# Antibody Fv variants against an ACT domain-containing protein

The target is an ACT domain-containing protein from Candidatus Bathyarchaeota archaeon.

Target sequence: MENEVVVIAVGKDKPGLVAGVTTMISKLKGNIEEMDQVVLRDVFVMSLLIKFLDSENLREPEELKEALISQGEKIGLKVHIYPLKDL

Starting Fv, with heavy chain (HC) and light chain (LC) each numbered sequentially: VH: QVQLVQSGAEVKKPGASVKVSCKASGYTFTDYDINWMRQAPGQGLEWMGWIWTKYGIPTYADKFQGRVTFTLDTSISTAYMELSRLRSDDTAVYYCARGSNEADYAAGRLDIWGQGTLVTVSS VL: DVVMTQSPLSLPVTLGQPASISCRSSQSGLQNRNDMAIHWYLQKPGQSPQLLIYLESYRFSGVPDRFSGSGSGTDFTLKISRVEAEDVGVYYCMQVLQAPFTFGQGTKLEIK

All structures and outcomes here come from computation, not from measurement.

## HC D33E/E102K

HC D33 in CDR-H1 forms a salt bridge with target K27, and HC E102 in CDR-H3 forms one with target K74. Lengthening the first and reversing the charge of the second gives a poorer predicted binder. No reliable binding mode emerges. Repulsion from K74 or a disturbed pairing with K27 could be responsible.

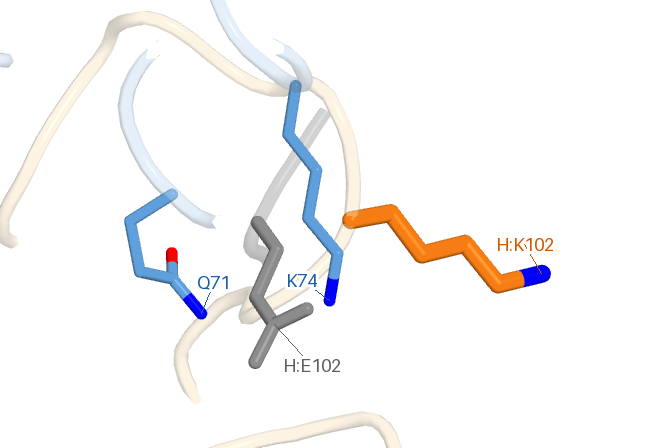
HC E102K near target Q71 and K74, with the old side chain gray, the new one orange and target residues blue. Each close-up shows one of several predicted models, with close polar atoms joined by dashes; the text follows the consensus of the predictions, so the two can differ.

## LC Y58H

LC Y58 in CDR-L2 rests against target P15. With histidine, predicted binding is about the same, and the parent stays. The smaller ring only grazes P15, and LC L30 loses contact with target M35, suggesting some tolerance at both sites.

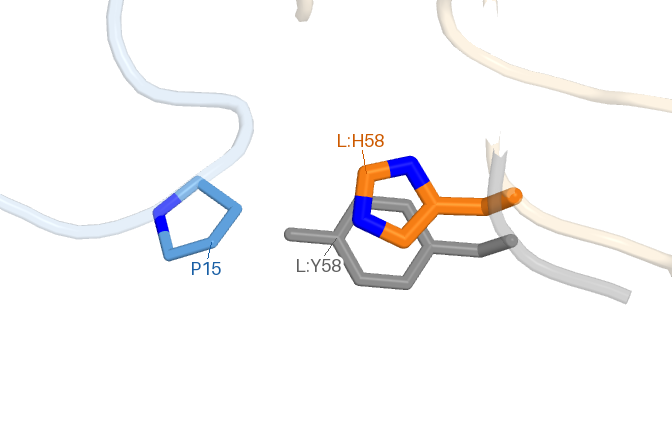
LC Y58H beside target P15.

## HC Y105E and LC D35G

HC Y105 in CDR-H3 lies against target K14, P15, G16 and I75 and hydrogen-bonds to the P15 backbone. LC D35 in CDR-L1 bonds to the backbone of target G16. The design is a poorer predicted binder and cannot be placed with confidence. Removing a ring and both hydrogen-bonding side chains probably loosens the hold on this target loop.

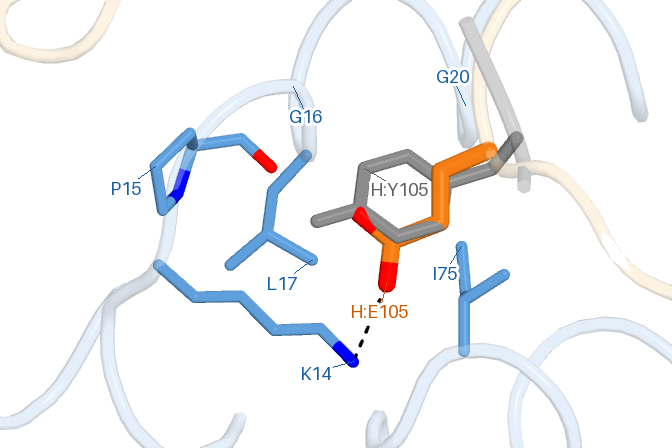
HC Y105E among target K14, P15, G16, L17, G20 and I75.

## HC T59V and LC A99I

HC T59 in CDR-H2 brushes target S26, K27 and K29, while LC A99 in CDR-L3 just reaches S26. Together, the substitutions make a poorer predicted binder. Its contacts are uncertain, but greasier side chains may suit this polar patch badly.

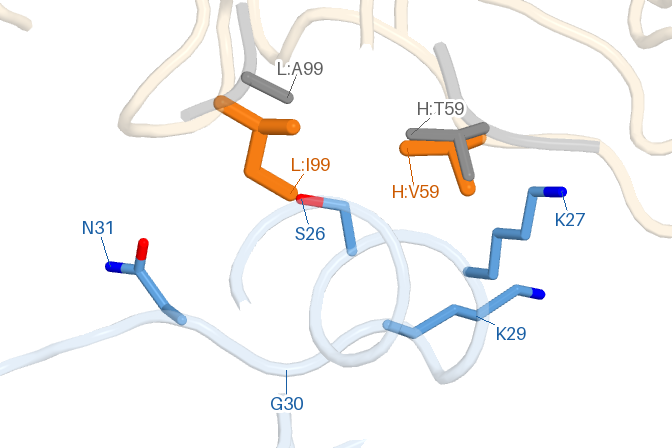
HC T59V and LC A99I near target S26, K27, K29, G30 and N31.

## HC I57V

HC I57 in CDR-H2 lightly touches target K27, K29 and N57. Valine yields a comparable predicted binder and is not kept. It still skims both lysines, so the missing methyl group seems to matter little, although HC Y105 loses its packing against target K14 and G16.

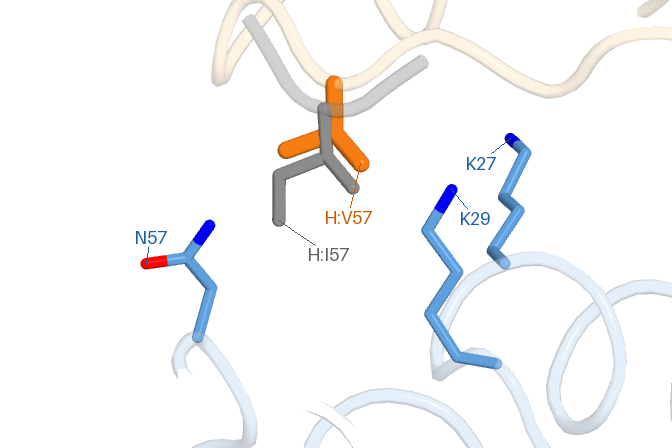
HC I57V near target K27, K29 and N57.

## LC V96A

LC V96 in CDR-L3 makes only glancing contact with target T22. The alanine design is a better predicted binder and becomes the parent. LC A96 grazes target T23 instead, a difference too small to explain the gain.

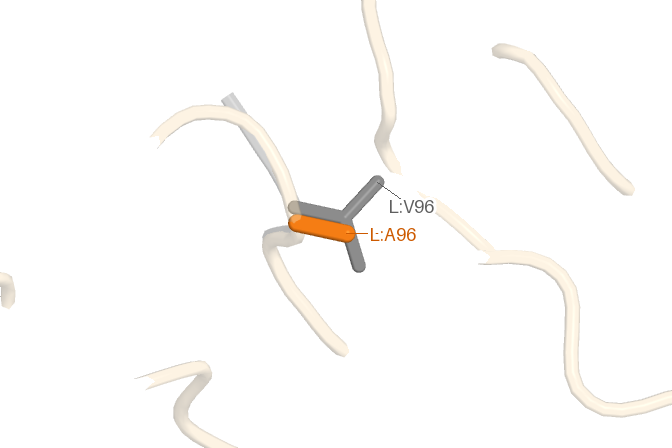
LC V96A, with no target residue close enough to be drawn.

## HC W52F/A106P

HC W52 in CDR-H2 sits against target K27, L28 and Q71, whereas HC A106 in CDR-H3 has no consistent target contact. The result is a far better predicted binder, and both substitutions are carried forward.

HC F52 keeps the same partners, and the proline makes no lasting contact. Elsewhere, HC Y55 now meets target A67, and LC L55 meets target P15. The smaller ring may fit better against the helices, and proline may stiffen CDR-H3, but neither can be credited alone.

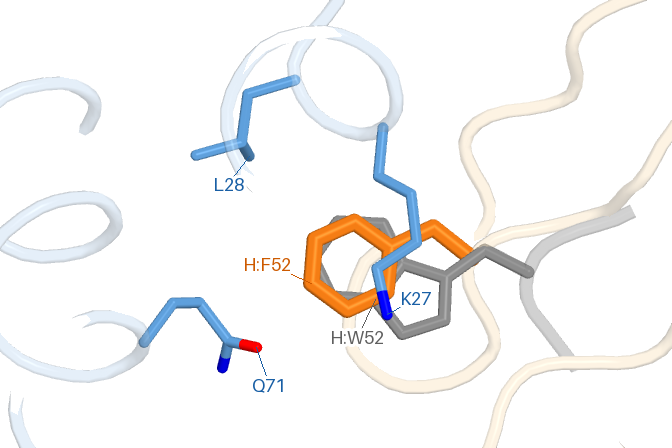
HC W52F against target K27, L28 and Q71.

## LC R33L

LC R33 in CDR-L1 forms a salt bridge with target D13, hydrogen-bonds to target Q37 and the K14 backbone, and lies against target V18, Q37 and F44. Leucine makes the Fv a poorer predicted binder.

It touches target V18, M35, D36 and Q37 but cannot form the polar bonds. LC L30 also loses V18 and Q37, and LC D35 trades its bond to target G16 for contact with V18. The new packing apparently does not repay these losses.

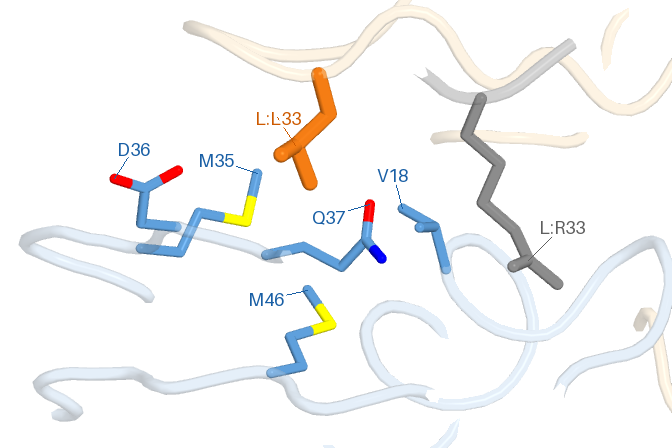
LC R33L near target V18, M35, D36, Q37 and M46, with the parent laid onto the new pose.

## HC F52T/P106H

HC F52 covers target K27, L28 and Q71, while HC P106 has no steady target partner. This design is a far poorer predicted binder. Threonine reaches only K27, histidine finds no stable contact, and HC W50 loses target T23, although LC D35 gains a bond to the target V18 backbone. Lost bulk at HC 52 is a plausible cause, as is an altered CDR-H3 shape.

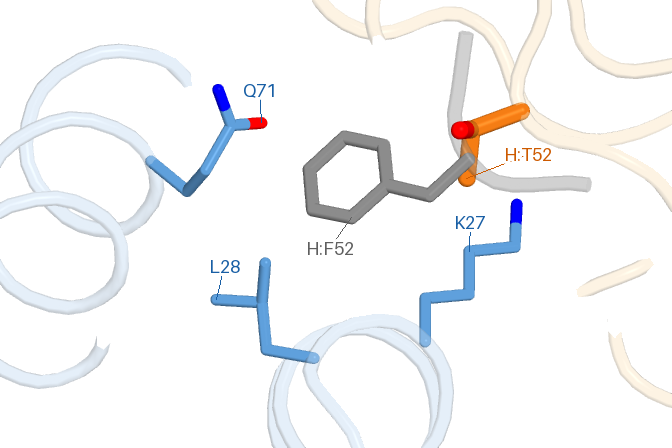
HC F52T near target K27, L28 and Q71.

## HC G108V

HC G108 in CDR-H3 makes no persistent contact with the target. Valine gives a better predicted binder, which becomes the parent. The new side chain presses against target T23, probably filling space that glycine leaves empty. HC P106 also gains contact with target K14, while LC L55 loses target G16.

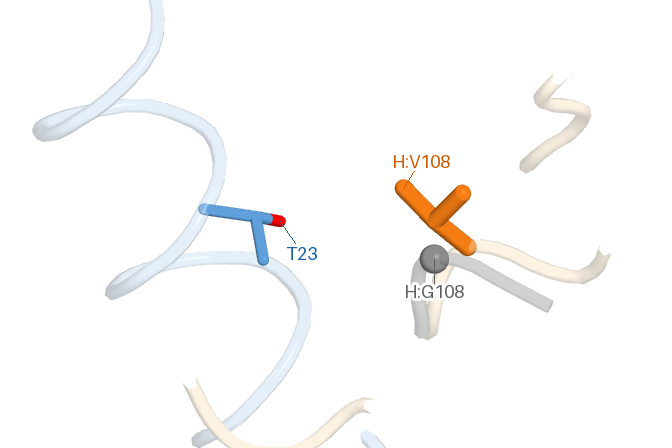
HC G108V beside target T23.

## HC D33N

HC D33 lies against target K27 and pairs with its charge. With asparagine, the design is a far poorer predicted binder. The amide scarcely reaches K27, and HC A103 loses target I75, though HC I57 gains target R59. Because asparagine is nearly the size of aspartate, the missing charge is the likely cause.

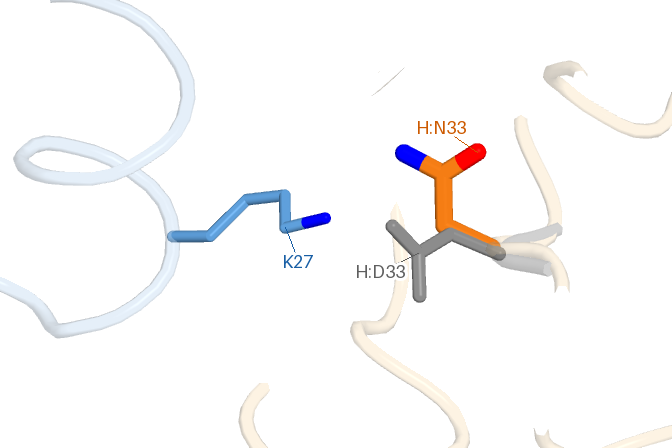
HC D33N beside target K27.

## LC Y58F

LC Y58 still rests on target P15. Removing its hydroxyl produces neither a better nor a poorer predicted binder, so tyrosine stays. Phenylalanine keeps the contact. Together with the histidine design, this suggests that several kinds of ring will serve.

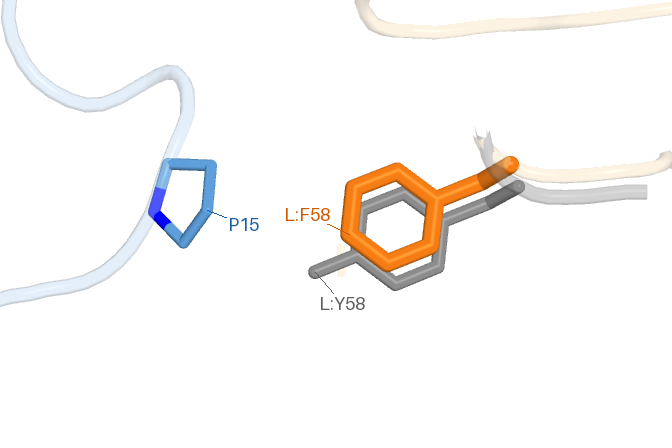
LC Y58F beside target P15.

## HC F52M and LC L97R

HC F52 contacts target K27, L28 and Q71. LC L97 in CDR-L3 touches target A19 and bonds through its own backbone to target T22. Predicted binding is little changed, and the parent is retained.

Methionine keeps the ring's partners, while arginine meets target V18 and preserves the backbone bond. Other contacts are both gained and lost. A sizeable hydrophobic side chain may suffice at HC 52, though the substitutions could offset each other.

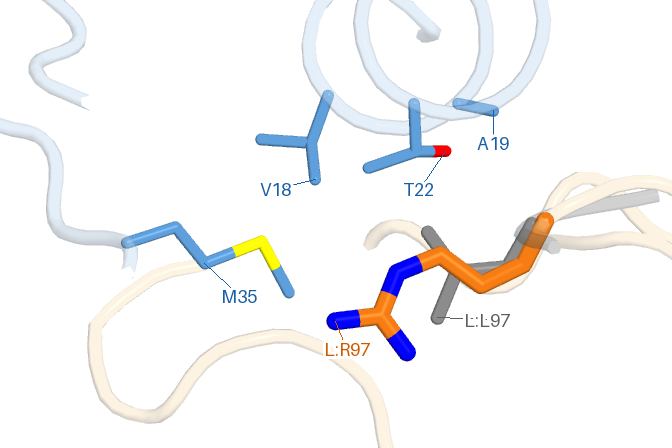
LC L97R near target V18, A19, T22 and M35.

## HC E102D

In this parent, HC E102 only skims target K74 and I75. The aspartate design is an equivalent predicted binder and is not adopted. Its contacts are just as faint, so shortening probably costs little.

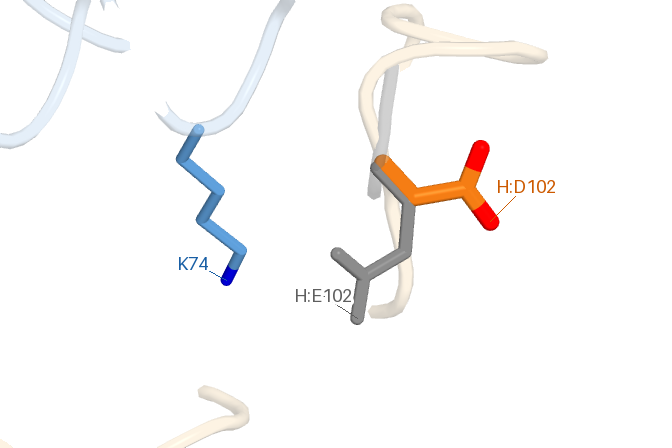
HC E102D near target K74.

## HC A103E and LC R33Y

HC A103 in CDR-H3 touches target I75, and its backbone bonds to target K14 and the K74 backbone. LC R33 holds its polar network with target D13, K14 and Q37. The pair of substitutions gives a similar predicted binder, leaving the parent in place.

Glutamate keeps alanine's contacts, reaches target G76 and adds a salt bridge to K14. Tyrosine lies against target V18 and Q37 without arginine's polar bonds, while LC N32 gains a bond to the target M35 backbone. Gains and losses may cancel.

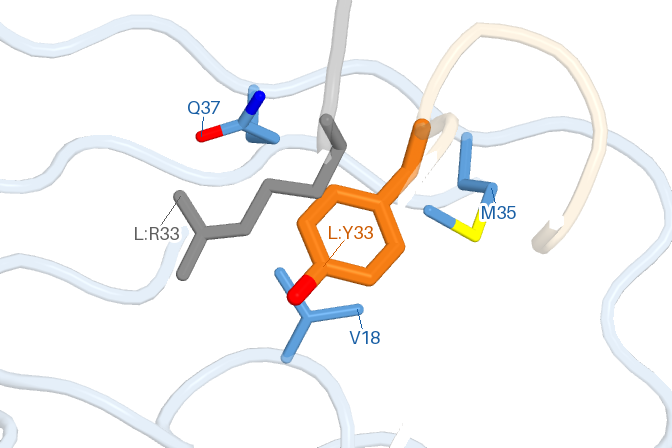
LC R33Y near target V18, M35 and Q37, with the parent laid onto the new pose.

## HC W50Q and LC N32H

HC W50 in CDR-H2 lies across target T23, S26 and K27, and LC N32 in CDR-L1 brushes target Q37. As a predicted binder, the design is about level with the parent, which stays. Glutamine only grazes K27, and histidine remains at the edge of Q37. The contacts do not explain why losing the tryptophan costs so little.

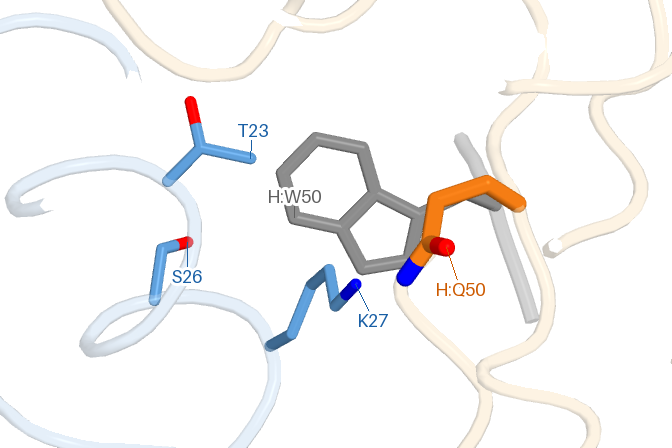
HC W50Q near target T23, S26 and K27.

## The final design

The best design carries HC W52F/A106P/G108V and LC V96A, and is a far better predicted binder than the starting Fv.

Final sequence: VH: QVQLVQSGAEVKKPGASVKVSCKASGYTFTDYDINWMRQAPGQGLEWMGWIFTKYGIPTYADKFQGRVTFTLDTSISTAYMELSRLRSDDTAVYYCARGSNEADYPAVRLDIWGQGTLVTVSS VL: DVVMTQSPLSLPVTLGQPASISCRSSQSGLQNRNDMAIHWYLQKPGQSPQLLIYLESYRFSGVPDRFSGSGSGTDFTLKISRVEAEDVGVYYCMQALQAPFTFGQGTKLEIK

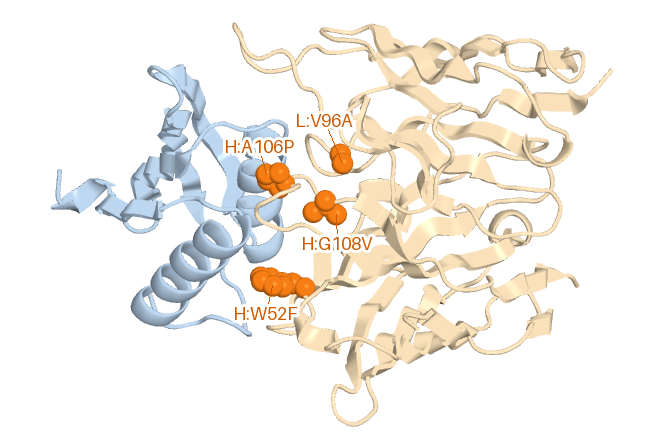
The final complex, with the target pale blue, the binder pale orange and side chains that differ from the start as orange spheres.

## What this target wants from a binder

The predictions favor aspartate at HC 33, paired with target K27, and a sizeable hydrophobic side chain at HC 52 that spans target K27, L28 and Q71. Phenylalanine serves there, and methionine may too. At LC 33 they favor arginine, with its bonds to target D13, K14 and Q37; tyrosine is tolerated in a design that also carries HC E103.

In CDR-H3, they favor valine at HC 108 against target T23. Proline at HC 106, never tested alone, lies against target K14, G16, L17 and I75 in the final model. Alanine is preferred to valine at LC 96, while HC 57, HC 102 and LC 58 accept conservative substitutions.

The predictions disfavor neutralizing HC 33 or placing leucine at LC 33. On the weaker evidence of paired substitutions, they also argue against a small residue at HC 52, lysine at HC 102, replacing both HC Y105 and LC D35, and greasier side chains at HC 59 and LC 99.